# Mutating a minibinder against a dinitrogenase iron-molybdenum cofactor biosynthesis domain

The binder covers a patch of helix, loop and strand that includes the target's N-terminus and several charged side chains. The target is a dinitrogenase iron-molybdenum cofactor biosynthesis domain-containing protein from Anaerolineaceae, possibly just one domain of it. All structures and binding effects here, however believable, are computed rather than measured.

Target: MKIAFPTQDGEKIYAHLGQARFFKVIEVQDGAVVNTEMREKEVHQHHDDEQEHPPHAHGGHHAHAMFDLLKDCQVLISGGMGTPAFERAREQGLEVILTGERSIEKALQAYLKGVLESDLRRVHAH

Starting binder, 63 residues: SSPEARRRRRVLARARRRLERALRRGELTPEQAEASYRRQARQLEIDPEEARAFLRILRRVLQ

Structure prediction before any mutation:
Amino acid sequence: MKIAFPTQDGEKIYAHLGQARFFKVIEVQDGAVVNTEMREKEVHQHHDDEQEHPPHAHGGHHAHAMFDLLKDCQVLISGGMGTPAFERAREQGLEVILTGERSIEKALQAYLKGVLESDLRRVHAH
Amino acid sequence: SSPEARRRRRVLARARRRLERALRRGELTPEQAEASYRRQARQLEIDPEEARAFLRILRRVLQ
């Protein structure tokens, strides 16, 4: 199974999903880590969406396909996310676990032991 | 049933289909898939025992 973590440094879970530069993807087989990788994602900020960018690379439409990077993952473990991102992840059938744990390694071990709790209050409205 | 209840059931159905694909590819055990499905059903306020019958049937078909 593959488990994804939004991160800037590969060690800590970054709390702002859309601002994370990477997903760290950890593959687990038979309770053991068999692979890790960093998948670079596009970061979007609202002032980066001003008309100064060339907006018509796709006919003036830009699709944010952040979760397409995770189509082979079963779980996303994050510190938080906005309501639209949370709804989109669920609509694609991705399990989302929201935790206050900041260490990727500790969150992974807690998940594998079945003791990592999800806190839905970490979904924020905008 | 309410529109919200129908939406929650659709979301759980998407989760089920994703778990089924992972099971067919050997990426999960049936126990891991059931655990994930039950957690998601709980978060959606759907009775996990109602959903458990599906995963039990799927495990039989895949064996």

The binder meets the target with two helices and the loop between them. Each step mutates the incumbent, the best design so far, and is compared with it. Mutations always refer to the binder.

## Step 1: L28Q

With L28Q in place, predicted binding is weaker than for the incumbent. L28, in the binder's loop, rests against target M1 and Q74, while the glutamine variant has no reliable placement. Losing a nonpolar contact may be costly in this starting design, which remains the incumbent.

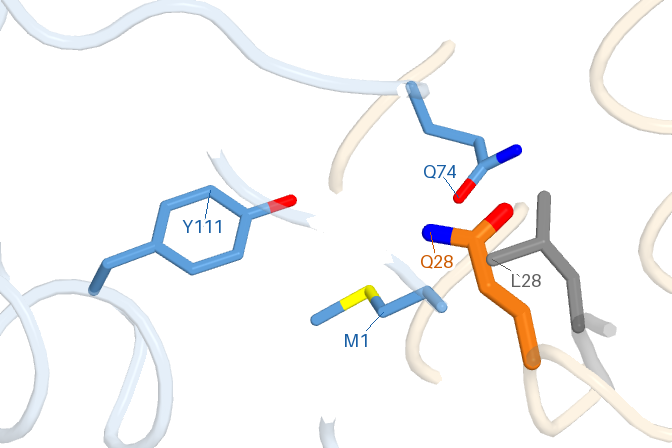
L28Q beside target M1, Q74 and Y111, with the old side chain gray, the new one orange and target residues blue. Each close-up shows one of several predicted models, with close polar atoms joined by dashes; the text counts only contacts that most of the models share.

## Step 2: R14H/A22F

In silico, R14H/A22F should lower affinity. On helix 1, R14 lies against target E91 and hydrogen-bonds to its backbone, and A22 touches target Q74. The variant cannot be placed with confidence, and neither mutation can be blamed individually. Both are set aside.

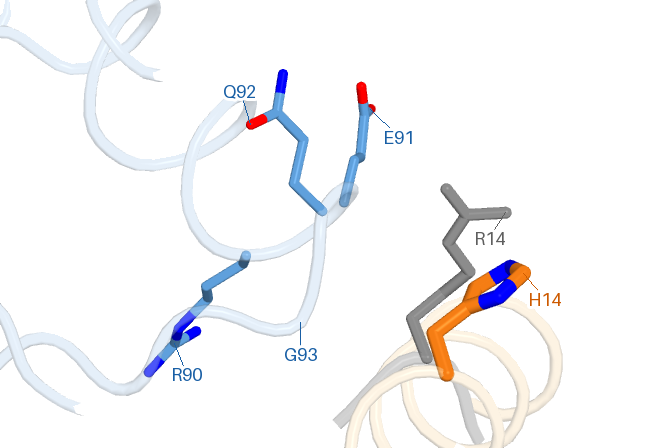
R14H near target R90, E91 and Q92, with the variant overlaid on the earlier pose.

## Step 3: R14H/E27Q

If R14H/E27Q is engineered into this binder, the target is predicted to find it a tighter partner. H14 keeps both of arginine's contacts with target E91. In the loop, E27 hydrogen-bonds to target M1 and Q74, whereas Q27 only grazes them. Binder R18 also loses its bond to the target's K71 backbone, and A22 eases away from Q74.

These losses do not explain the gain, though removing a negative charge near target D72 might help. The pair is carried forward in the new incumbent.

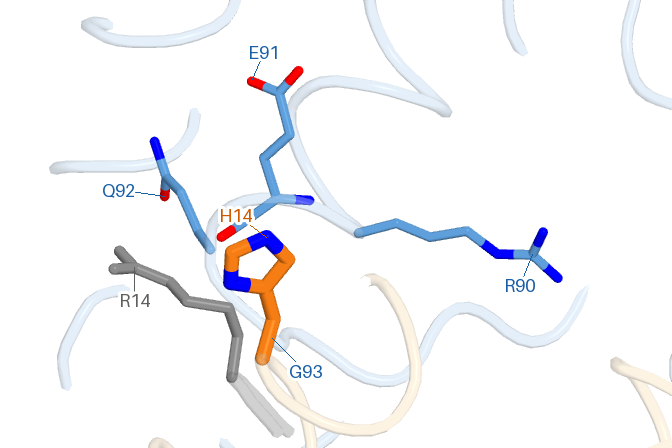
R14H beside target R90, E91, Q92 and G93.

## Step 4: Q40L

Q40L is a large predicted loss for binding. Q40, on helix 2, lies against target E95, and with leucine there is no dependable pose. A hydrocarbon side chain is probably a poor neighbor for that carboxylate, which needs water or polar partners. Q40 stays.

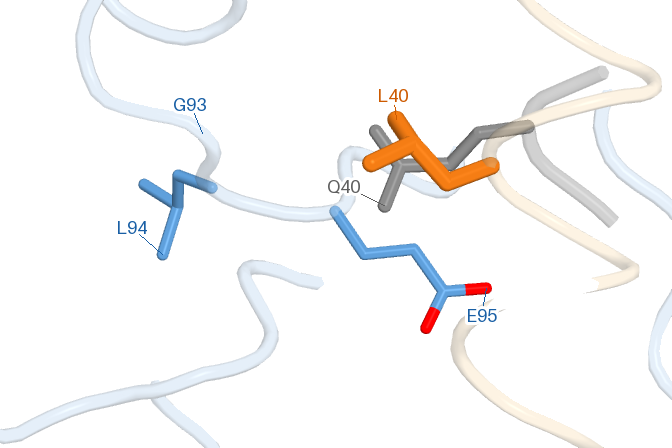
Q40L beside target G93, L94 and E95.

## Step 5: R18M/R39E

With R18M/R39E in place, modelled binding is far weaker, and the pose becomes uncertain. R18, on helix 1, hydrogen-bonds to the backbone of target L70, C73 and Q92 and leans on G93 and L94. R39, on helix 2, forms a salt bridge with target E95 and a hydrogen bond with Y111.

Methionine cannot donate those backbone bonds, and glutamate would face a like charge. Either could account for the loss, and both arginines stay.

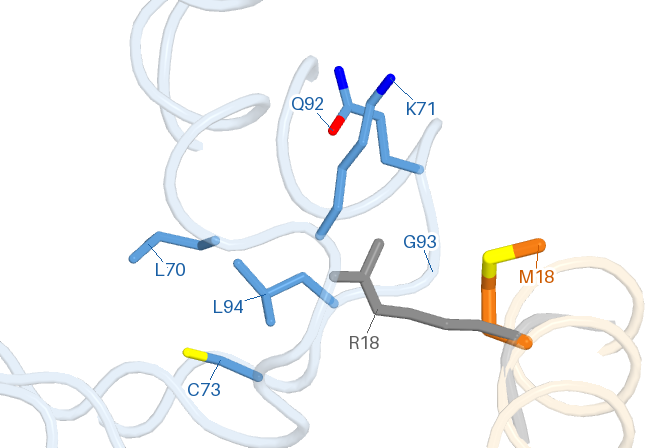
R18M near target L70, C73, Q92 and L94, with the variant overlaid on the earlier pose.

## Step 6: A22F

In silico, A22F should raise affinity. Alanine hardly reaches target Q74, but phenylalanine spreads across D72, C73 and Q74, probably covering loop surface that was left open. F22 joins the incumbent.

This design differs from the step 2 variant only in having Q27 instead of E27. The predicted value of H14 and F22 together therefore appears to depend on that loop position.

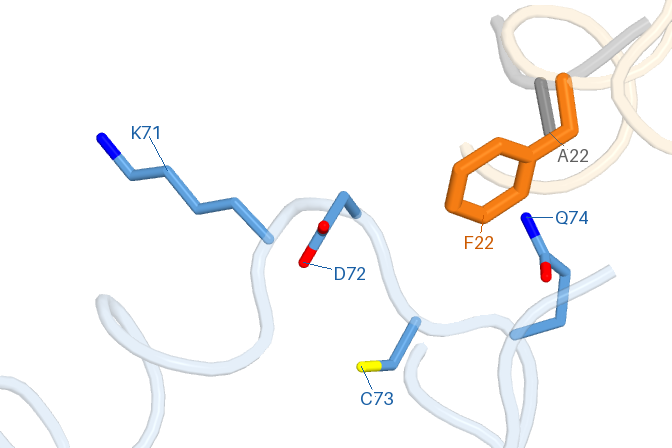
A22F beside target K71, D72, C73 and Q74.

## Step 7: R18I/F22H

If R18I/F22H is introduced, the target is expected to find the binder a much looser partner. No convincing pose emerges. Isoleucine cannot make R18's bonds to the target backbone, and histidine offers target residues 72–74 a smaller, more polar ring. The two effects cannot be separated, and neither mutation is kept.

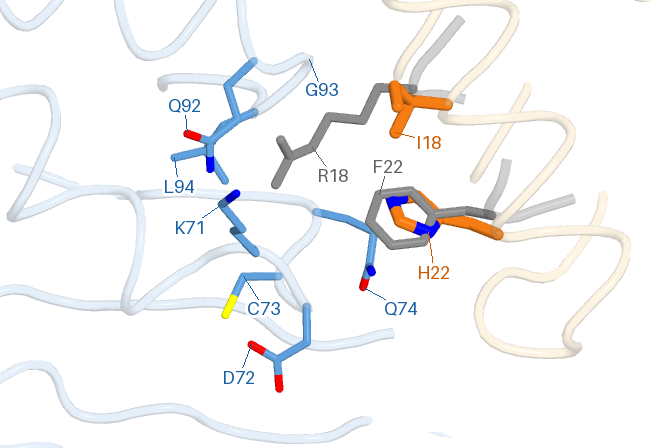
R18I/F22H beside target D72, C73, Q74, Q92 and L94.

## Step 8: Q40L

Q40L, now tried with F22 present, is again a large computed loss. Glutamine's contact with target E95 gives way to an unresolved pose. Better packing on helix 1 apparently cannot offset leucine beside this charge, so Q40 remains.

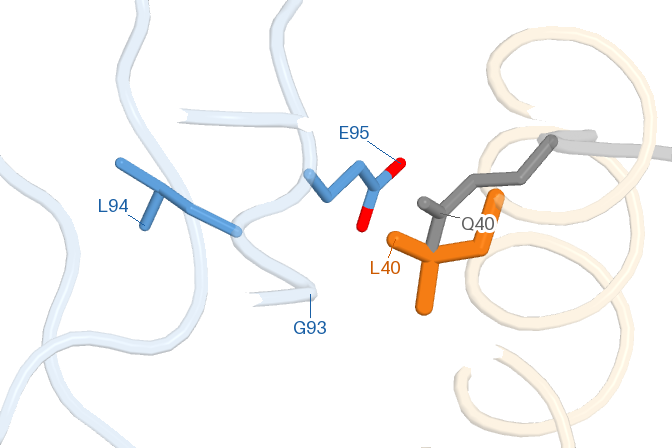
Q40L next to target G93, L94 and E95.

## Step 9: R18T

With R18T in place, predicted binding is far weaker, with no trustworthy placement. This single mutation isolates position 18. Threonine can donate a hydrogen bond, but is probably too short to reach the backbone of target L70, C73 and Q92. R18 is retained.

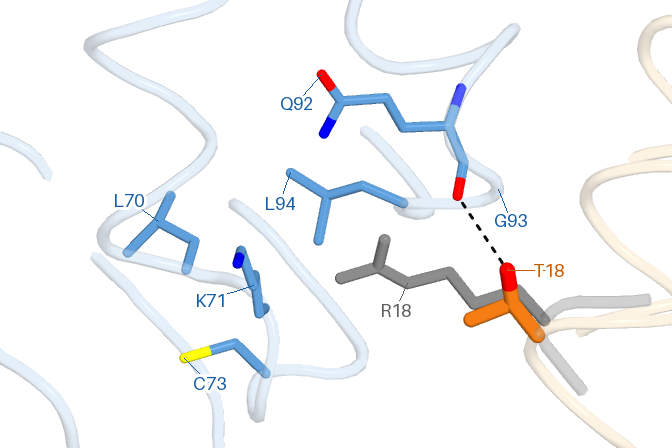
R18T beside target L70, C73, Q92 and L94.

## Step 10: Q27L

In silico, Q27L should lower affinity sharply. Q27 only brushes target M1 and Q74, so direct contacts do not explain why the leucine variant lacks a reliable pose. Given that glutamate also fares worse, this loop position may suit a polar but uncharged residue. Q27 stays.

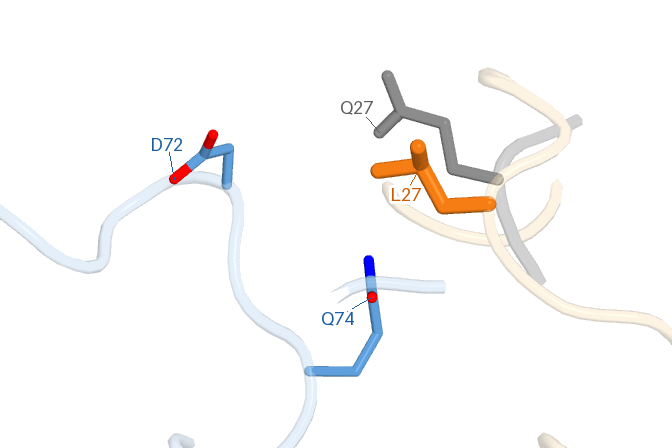
Q27L near target D72 and Q74, with the variant overlaid on the earlier pose.

## Step 11: F22Y

If F22Y is built in, the target is predicted to find the binder a far looser partner, and its placement is uncertain. Tyrosine adds only a hydroxyl to the ring that covers target D72, C73 and Q74. That group may lack room or a hydrogen-bonding partner. F22 is kept.

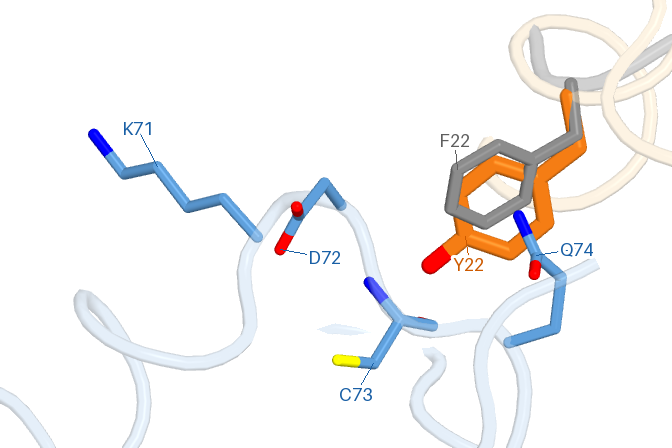
F22Y near target K71, D72, C73 and Q74, with the variant overlaid on the earlier pose.

## Step 12: R18K

R18K is a large predicted loss for binding and leaves no well-defined pose. Lysine preserves the positive charge, so charge alone seems insufficient. Arginine's flat guanidinium group spreads its donors over several nitrogens, which probably lets it bridge the carbonyls of target L70, C73 and Q92 at once. The incumbent stands.

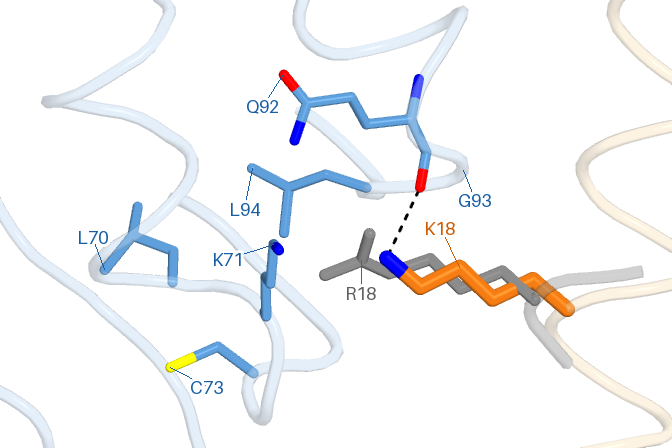
R18K beside target L70, C73, Q92 and L94.

## Step 13: R39M

With R39M in place, computed binding is much weaker, and the binder cannot be reliably positioned. Methionine keeps a long side chain but cannot form R39's salt bridge with target E95. This suggests that the charge pair matters in its own right, and R39 stays.

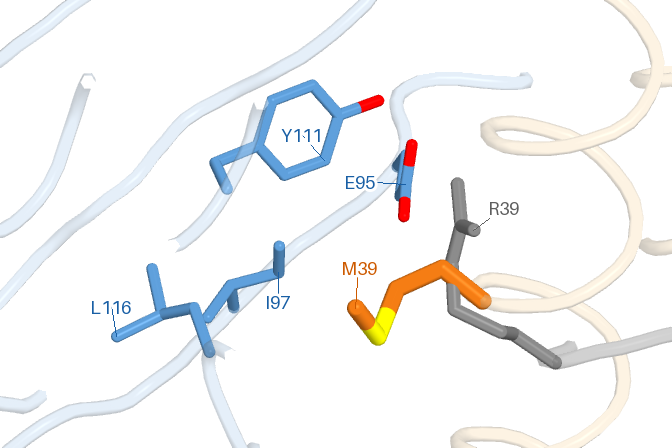
R39M beside target E95, I97, Y111 and L116.

## Step 14: A15I

In silico, A15I should lower affinity substantially. A15, on helix 1, sits at the edge of contact with target G93, and isoleucine presses against it, so the loss comes despite added contact. The branched side chain may hinder the helix's close approach, although the contacts do not establish this. A15 is retained.

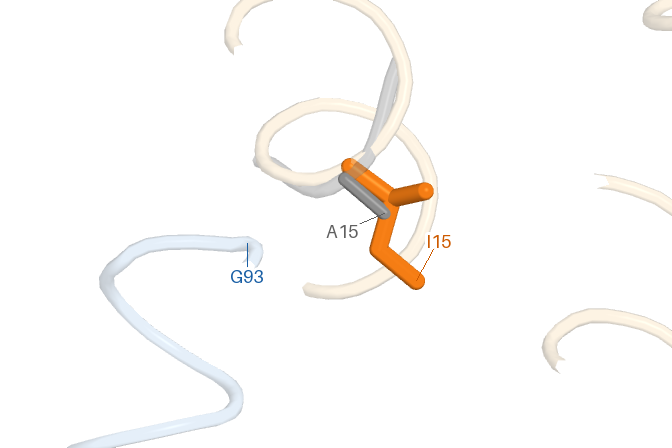
A15I beside target G93.

## Step 15: A15I/L44G

If A15I/L44G is engineered in, the target is expected to find the binder a much looser partner. No dependable pose results. Glycine removes L44's contact with target R90 and could loosen helix 2. Because A15I alone is already a large predicted loss, the share due to L44G is unknown. Both are dropped.

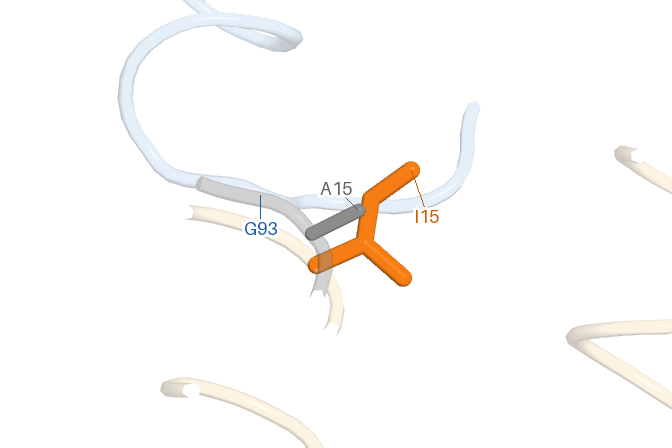
A15I, from the double mutant, beside target G93.

## Step 16: V11Y

V11Y is a predicted gain for binding. On helix 1, valine touches only target R90, while tyrosine lies against both R90 and E91. A broad ring plausibly covers the hydrocarbon stems of these charged residues, and its hydroxyl is compatible with polar surroundings. Y11 joins the incumbent.

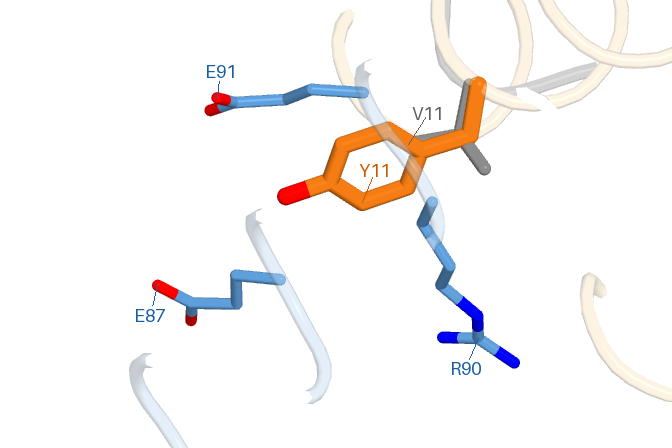
V11Y beside target E87, R90 and E91.

## Step 17: L28Q

With L28Q in place, predicted binding is about the same as for the incumbent. Q28 keeps the contact with target Q74 but loses M1, while binder Q27 gains a backbone hydrogen bond to Q74. That bond, or the mutations adopted since step 1, may cushion a change that was costly earlier. With no clear gain, L28 stays.

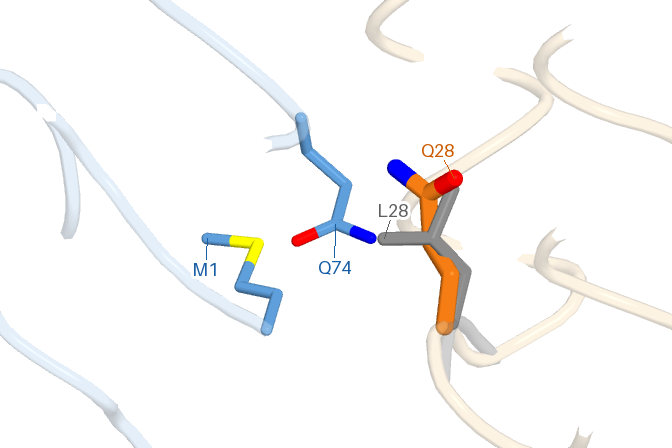
L28Q beside target M1 and Q74.

## The final design

The best design is that of step 16, carrying V11Y/R14H/A22F/E27Q. It is predicted to bind far better than the start, and its interface is modelled with confidence.

Final binder: SSPEARRRRRYLAHARRRLERFLRRGQLTPEQAEASYRRQARQLEIDPEEARAFLRILRRVLQ

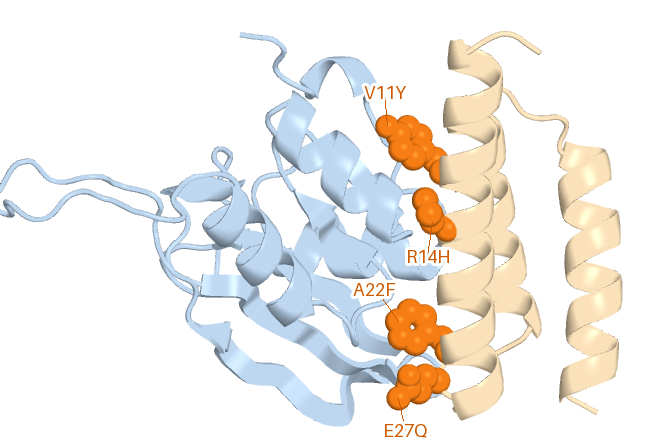
The final complex, with the target pale blue, the binder pale orange and side chains that differ from the start as orange spheres.

## What this target wants

The predictions favor two arginine anchors on the binder. R18 bonds to the backbone of target L70, C73 and Q92, and even lysine does not replace it. R39 pairs with target E95 and bonds to Y111. Around the same E95, they favor polar Q40 over leucine; binder S36 also bonds there but is untested.

On helix 1, they favor aromatic cover, with Y11 over target R90 and E91 and F22 over target residues 72–74. H14 preserves the backbone bond to target E91, though its own contribution is not isolated. The binder's loop does best with neutral, polar Q27, while position 28 accepts leucine or glutamine in the final background. Binder Q43 and L44 complete the interface against target L120 and R90, but neither is varied alone.

The models argue against replacing either anchor, putting leucine at 27 or 40, adding a hydroxyl to the ring at 22, or enlarging A15 to isoleucine opposite target G93.